Biochemist: What surface does this nanobody cover on its target, the Aste57867_7934 protein of Aphanomyces stellatus?

Target: MTISKTPETSIAADVLATAFLHYPPFDFAFEGENEEAQARKLRILFRCCVQAARLFGGIVQTEDKNGALLWLPGPKASLGLCDELRSGMGMLPFQLGFRQTWRLSQDGIMQYILQHANVERMGYIWLVGVDAKCQGKGYCRILMEQAMDEMKSQGMTECWLSTDTETNVKRYERLGFDVVHMKLGQSSGHTAWIMRKLT

Starting nanobody: EVQLVESGGGLVQPGGSLRLSCAASGGTDISYWMGWFRQAPGKEREFVAAIVPFDGLTAYADSVKGRFTISADNSKNTAYLQMNSLKPEDTAVYYCAKFHVFVYRDWGQGTLVTVSS

This is the structural model for those sequences.
């Protein structure tokens, strides 16, 4: 299984939407909506995220299109208004709902990272998703390794991410990441783990 | 870096009116969404109203439609919430916010609105 030379952005968004269905922050944000509506809203959201990664960072996709990863360089890890508009995010509150958009905001996660990272030399692993039929087959490892190689080639010395499950914490620890901070979500009551790998 | 300052809260009788203001400073002049959320004791913050200042697009929670009007003055980087026909269930701390999907948002410390006889 190899990395695609020509990422397909629509397929990447679809894989991410399926992979993140019922993931804690999205489960909280779309609470009370049926599964079809949640899946549709995730596709809308991740199409914008894929566009942002295409414009400002990187997209890593497996050749079979069953795994995708989005990353941003440190200076773009906190998207400004113009970056959001160029990514199509301006209408998201209407497309997702204002309450849902409020719940998606991650208080303090990116703020912590930007305060403690060497922002000019960091890469941020934003979203990683793998098709359920491909779980346990090394997809996440290959995607992460390729992303970190791309970050290294651009002079980045730090790789940062956050995750919302203990399973993923263990997965990233096996890839050389360390937990550097934990935050309790004020609205959700769920824990996020902020992790870092030095390169 | 962006500062949001709310004003206009207070005590008002049922059926009365208040006008809240939210002035933004210290960041970009252009915010995509400015709006209001409110939080009653023991409850989650809930959406009230929002506006995109430059194109005038507005949205309202169902519970306030027809009673509340949001507006913006772009020259002052300020949003206003006109609150009419107030009810006791509108009692809450009202927070102004500018928001983005994946970036933490800026908001003020809140202004208390109490609706009671």
């Amino acid at each position: 299984m190899t990395i695609s030379k020509t990422p397909e952005t629509s397929i990447a968004a679809d894989v991410l939407a399926t992979a993140f269905l019922h993931y804690p922050p999205f489960d909280f944000a779309f609470e009370g909506e049926n599964e079809e509506a949640q899946a549709r809203k995730l596709r809308i959201l991740f199409r914008c995220c894929v566009q942002a990664a295409r414009l400002f960072g990187g997209i890593v996709q497996t050749e079979d299109k069953n795994g995708a990863l989005l990353w941003l360089p440190g200076p773009k890890a906190s998207l400004g208004l113009c970056d959001e508009l160029r990514s199509g995010m301006g209408m998201l509150p209407f497309q997702l709902g204002f309450r849902q958009t409020w719940r998606l905001s991650q208080d303090g996660i990116m703020q912590y990272i930007l305060q403690h990272a060497n922002v000019e030399r960091m890469g941020y692993i934003w979203l990683v998703g793998v098709d359920a039929k491909c779980q346990g087959k090394g997809y996440c490892r290959i995607l992460m390794e390729q992303a970190m190689d791309e970050m290294k080639s651009q002079g980045m010395t730090e790789c940062w991410l956050s995750t919302d499950t203990e399973t993923n914490v263990k997965r990233y620890e096996r890839l050389g990441f360390d937990v550097v901070h934990m935050k309790l979500g004020q609205s959700s009551g769920h824990t996020a783990w902020i992790m870092r790998k030095l390169t | 870096e962006v500062q949001l300052v709310e004003s206009g809260g207070g005590l008002v009788q049922p059926g009365g009116s208040l006008r809240l203001s939210c002035a933004a400073s210290g960041g970009t002049d252009i915010s995509y969404w400015m709006g209001w959320f409110r939080q009653a004791p023991g409850k989650e913050r809930e959406f009230v109203a929002a506006i995109v200042p430059f194109d005038g697009l507005t949205a309202y929670a169902d519970s306030v439609k027809g009673r509340f009007t949001i507006s913006a003055d772009n020259s002052k980087n300020t949003a206003y919430l006109q609150m009419n026909s107030l009810k006791p269930e509108d009692t809450a701390v009202y927070y102004c916010a500018k928001f983005h999907v994946f970036v933490y948002r800026d908001w003020g410390q809140g202004t208390l609105v109490t609706v009671s006889s």

Structural biologist: A mostly helical, largely hydrophobic patch including target L81, P93, F94, F98 and W102, along with the charged E84 and R103. Every structure and outcome here is a computed view of the interface, not a laboratory measurement. Numbering runs sequentially along each chain, without an antibody scheme, and the parent is the best design so far.

Biochemist: Binder V101, in CDR3, touches target L92. How would V101→F change the interaction?

Structural biologist: It likely wouldn't change its strength, so the parent stays. The pose shifts, and the new residue meets target P93, F98, T101 and W102, its backbone hydrogen-bonding to S105. Binder Y32 and L57 lose contacts, perhaps cancelling the gain.

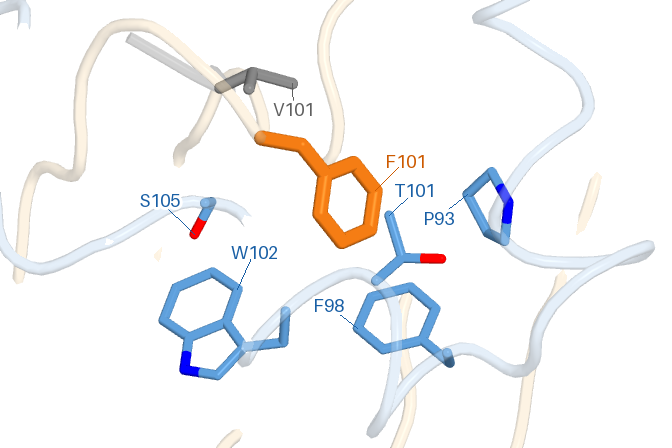
V101→F near target P93, F98, T101 and W102, with the old binder overlaid on the new pose, the old side chain gray, the new one orange and target residues blue. In every panel, a dashed line is a polar contact in that particular model; the description keeps to bonds found in a majority of the models.

Biochemist: In CDR1, W33 hydrogen-bonds to the target's G90 backbone and lies against P93, F94 and F98. Predict the consequence of W33→M for engagement.

Structural biologist: Probably weaker engagement. No reliable pose emerges, but methionine lacks both the broad ring and its NH donor, which may explain the decline.

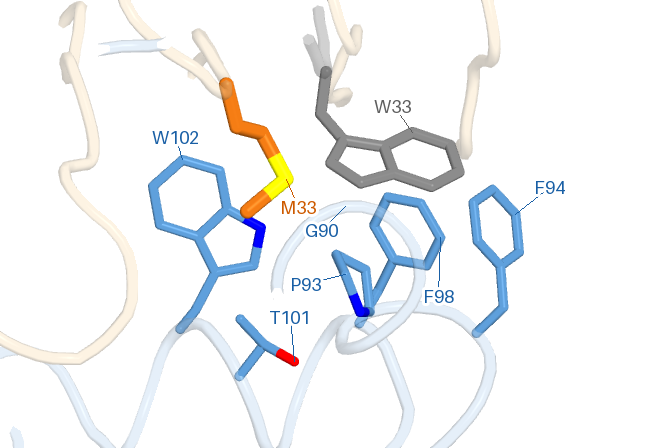
W33→M with target G90, P93, F94 and F98.

Biochemist: CDR1's I30 rests on target L81. Would skipping I30→D mean missing a better binder?

Structural biologist: Yes, it is predicted to bind better and becomes the parent. Aspartate only grazes L81, while CDR3 gains contacts with target G80, E84 and M89 and loses C49 and W126. The benefit may be indirect, since the aspartate's own contacts don't explain it.

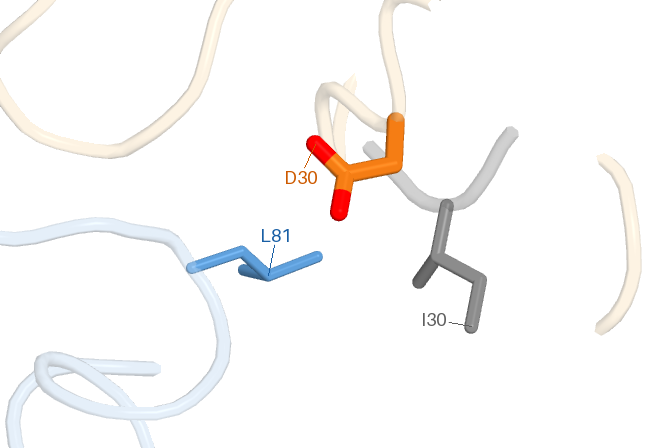
I30→D beside target L81.

Biochemist: H100 in CDR3 touches target G80 and hydrogen-bonds to E84. Is the effect of H100→R on affinity positive, negative or null?

Structural biologist: Positive in the prediction, so it carries forward. Arginine forms a salt bridge with target E84, hydrogen-bonds to the L79 backbone and lies along G80 and L81. Its reach and charge plausibly suit this acidic spot. Binder Y104 also gains a hydrogen bond to target T101.

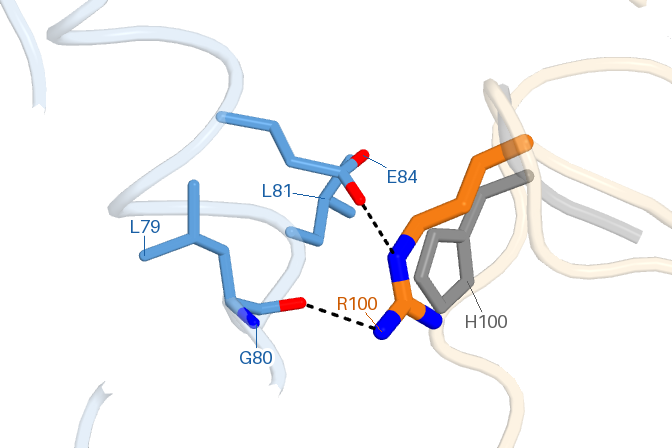
H100→R with target L79, G80, L81 and E84.

Biochemist: Binder W33 now contacts target G90, M91, P93 and F98, while F102 in CDR3 touches target L45, T101 and L104. How would W33→I with F102→T change the interaction?

Structural biologist: They would be expected to weaken it greatly, and the binder can't be placed with confidence. Losing tryptophan is a reasonable suspect, given the methionine design, but either edit could contribute.

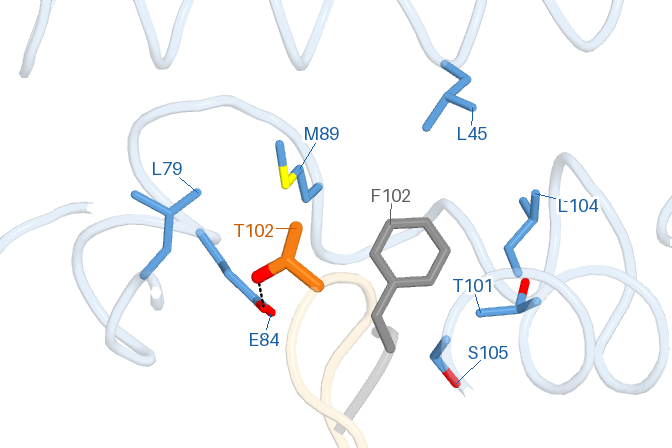
F102→T with target L45, T101 and L104.

Biochemist: Binder F102 has those same partners, and its neighbor V103 just brushes target E84. What do you predict for F102→S with V103→S?

Structural biologist: Probably much stronger engagement, and both join the parent. Binder S102 hydrogen-bonds to target E84 through backbone and side chain, while S103 has no lasting contact. Binder D30 gains a hydrogen bond to the target's L81 backbone. More polar partners for E84 may be the reason, though neither serine is assessed alone.

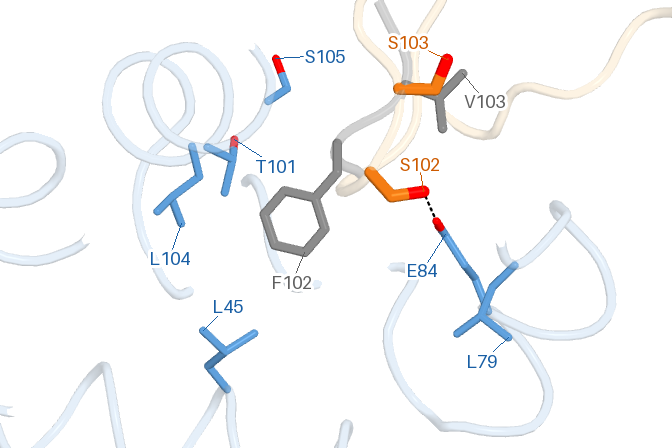
F102→S and V103→S with target L45, E84, T101 and L104.

Biochemist: A59 in CDR2 sits against target F94 and F98, and F99 in CDR3 against target P93 and F98. Would I miss a better binder by dropping A59→S with F99→H?

Structural biologist: No, predicted binding declines steeply. Serine keeps alanine's partners, but histidine finds no stable contact, the pose shifts, and binder W33 loses its bond to target G90. Added polarity may suit this hydrophobic patch poorly, though this design can't separate the edits.

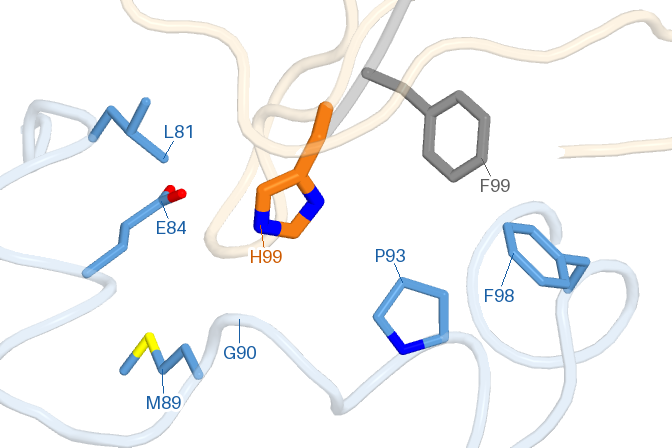
F99→H with target G90, P93 and F98.

Biochemist: Take binder F99 again, on target P93 and F98. Is F99→I positive, negative or null for affinity?

Structural biologist: Negative, as modelled. Isoleucine still touches both, but binder D30 loses its bond to target L81, and binder S102 its backbone bond to target E84. A branched side chain may seat the loops less well than a flat ring.

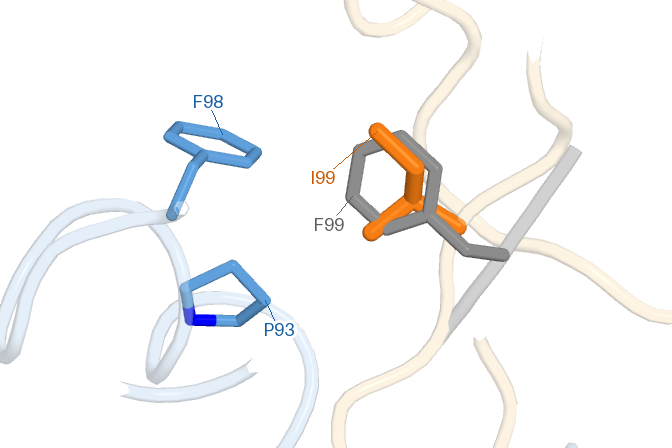
F99→I beside target P93 and F98.

Biochemist: Binder W33 and F99 share target P93 and F98, with W33 also reaching G90, M91 and F94. How would W33→L with F99→W change things?

Structural biologist: They would weaken predicted binding severely, leaving no trustworthy pose. Tryptophan at 99 apparently can't make up for its removal from 33, and might do harm itself.

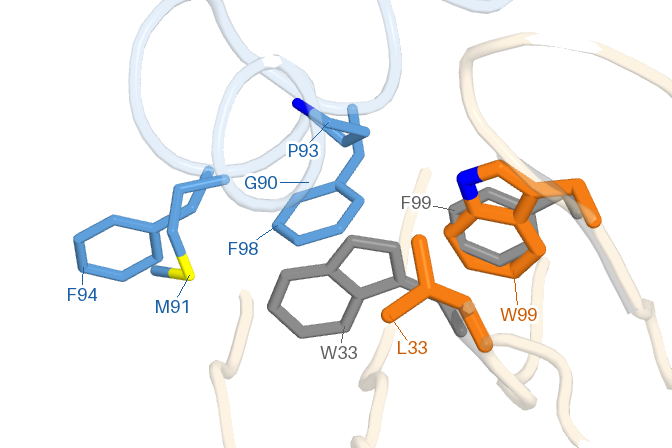
W33→L and F99→W laid onto the parent's pose, with target G90, M91, P93, F94 and F98.

Biochemist: Y104 in CDR3 leans on target T101 and W102 and hydrogen-bonds to that threonine. Predict the consequence of Y104→F.

Structural biologist: Probably no change in engagement, so tyrosine stays. Phenylalanine keeps both partners without the hydrogen bond, suggesting that the hydroxyl adds little.

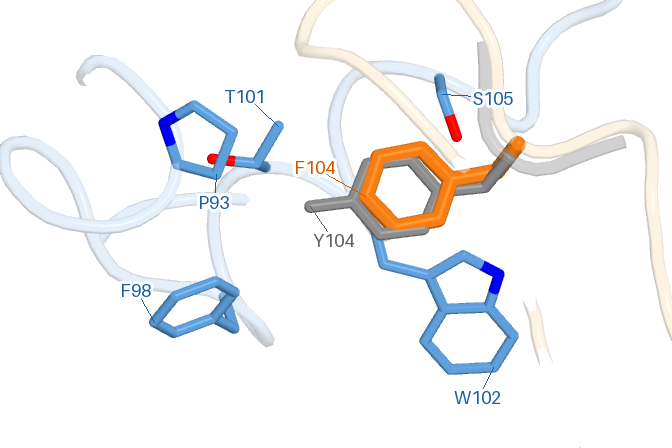
Y104→F with target T101 and W102.

Biochemist: I'm tempted to drop Y104→I, which replaces that same ring on target T101 and W102. Would I miss a better binder?

Structural biologist: No, computed binding falls sharply. Isoleucine retains only target W102, and in the shifted pose binder W33 leaves target P93 and F98. The ring may help set the whole binder's orientation.

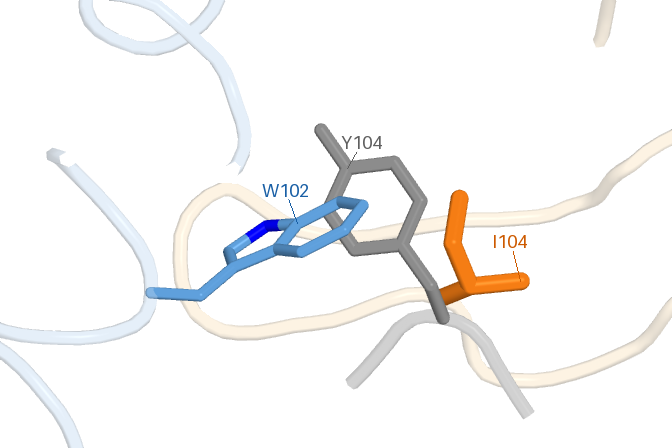
Y104→I beside target W102, with the old binder overlaid on the new pose.

Biochemist: And Y104→L, at the same contact with target T101 and W102: positive, negative or null?

Structural biologist: Strongly negative for predicted affinity. Leucine makes no persistent contact, the pose moves, and binder W33 again loses target P93 and F98. With phenylalanine tolerated, this position seems to need an aromatic ring, beyond simple hydrophobicity.

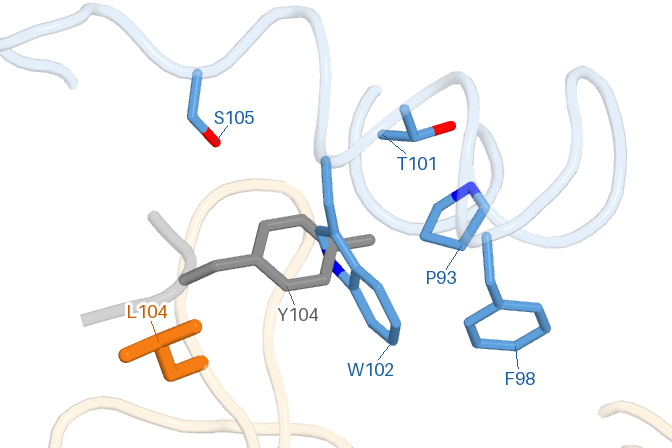
Y104→L with target P93, F98, T101 and W102.

Biochemist: How would F99→H alone change the interaction, replacing the binder's phenyl ring on target P93 and F98?

Structural biologist: It would be expected to weaken it greatly. Histidine merely skims target S105, and binder D30 and W33 lose their bonds to the target backbone. So this edit suffices for a large decline without A59→S. Taken with isoleucine, it suggests that both ring shape and hydrophobicity matter here.

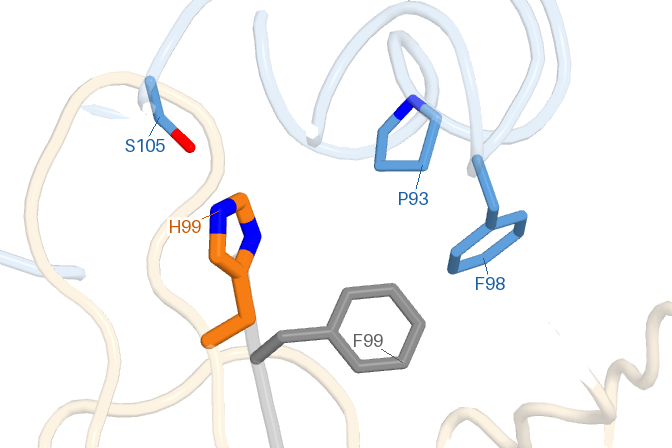
F99→H with target P93, F98 and S105.

Biochemist: Binder S102 hydrogen-bonds to target E84. What do you predict for S102→Y?

Structural biologist: Probably far weaker engagement, with no dependable pose. Tyrosine presumably can't put its hydroxyl where serine does. Bulk may not be the whole story, since earlier parents accommodate phenylalanine here.

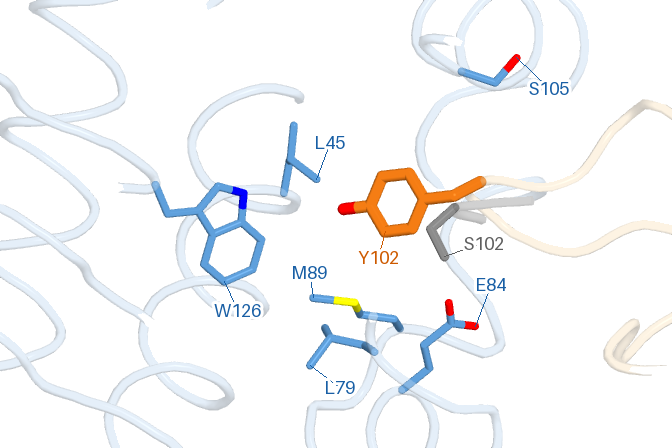
S102→Y with target L79, E84, M89 and S105.

Biochemist: Binder D30 bonds to the target's L81 backbone, and binder V101 nestles among target M89, L92, P93 and T101. Would dropping D30→S with V101→F cost me a better binder?

Structural biologist: No, modelled binding is much poorer. Serine hardly reaches target L81 and C82. Phenylalanine keeps valine's partners and adds target L45, L104 and a backbone bond to E84, but binder Y32 loses target L85 and G90, and binder W33 loses target P93. Either edit might be displacing CDR1.

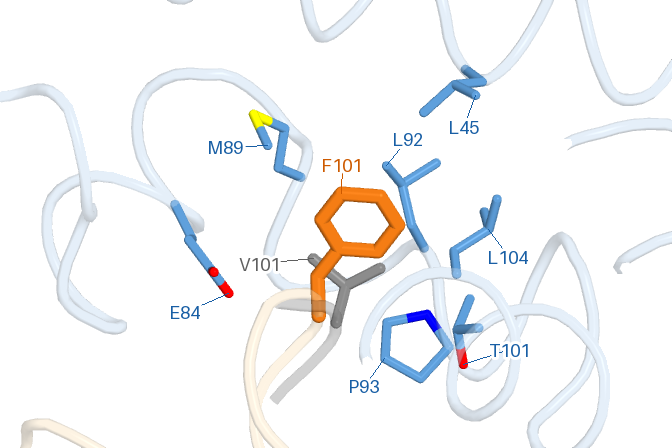
V101→F among target L45, M89, L92, P93, T101 and L104.

Biochemist: Y32 in CDR1 lies across target L81, L85 and G90. Is the effect of Y32→R positive, negative or null?

Structural biologist: Very negative, by prediction, and the pose is uncertain. A flexible, charged side chain is probably a poor substitute for a ring against leucines.

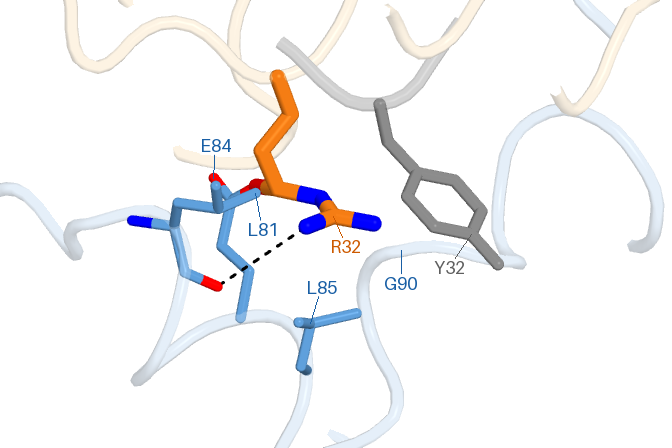
Y32→R with target L81, E84, L85 and G90.

Biochemist: How would D30→Y change the interaction, given that binder aspartate's bond to the target's L81 backbone?

Structural biologist: It would weaken predicted binding greatly. Tyrosine makes only glancing contact with L81, and the bond is gone. A short hydrogen-bond acceptor may fit this spot better than a large ring.

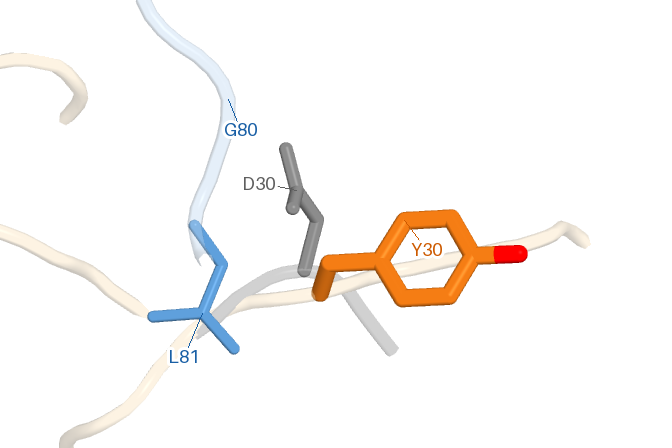
D30→Y beside target G80 and L81.

Biochemist: Which design comes out best overall?

Structural biologist: The one carrying I30→D, H100→R, F102→S and V103→S. It is predicted to bind far better than the start, with a confidently modelled interface.

Its sequence: EVQLVESGGGLVQPGGSLRLSCAASGGTDDSYWMGWFRQAPGKEREFVAAIVPFDGLTAYADSVKGRFTISADNSKNTAYLQMNSLKPEDTAVYYCAKFRVSSYRDWGQGTLVTVSS

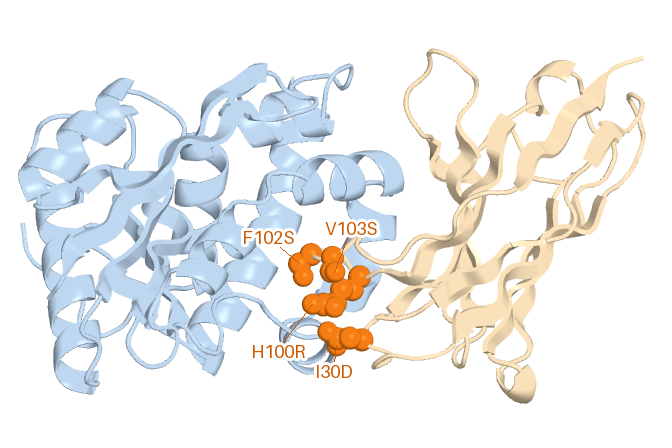
The whole final complex, with the target pale blue, the binder pale orange and side chains that differ from the start as orange spheres.

Biochemist: So what does this target want from a binder?

Structural biologist: The predictions favor aromatic rings over its hydrophobic surface: binder Y32 on target L81 and L85, binder W33 and F99 on target P93 and F98, and tyrosine or phenylalanine at binder 104 against target T101 and W102. Tryptophan at 33 also supplies a hydrogen bond to the target's G90 backbone, and valine is enough at binder 101.

Beside that patch, they favor well-placed polar groups: binder R100 and S102 around target E84, and binder D30 at the target's L81 backbone, although the gain with S102 is only seen together with S103. They argue against replacing binder W33 or F99, and against arginine at 32, aliphatic side chains at 104, and tyrosine at 30 or 102.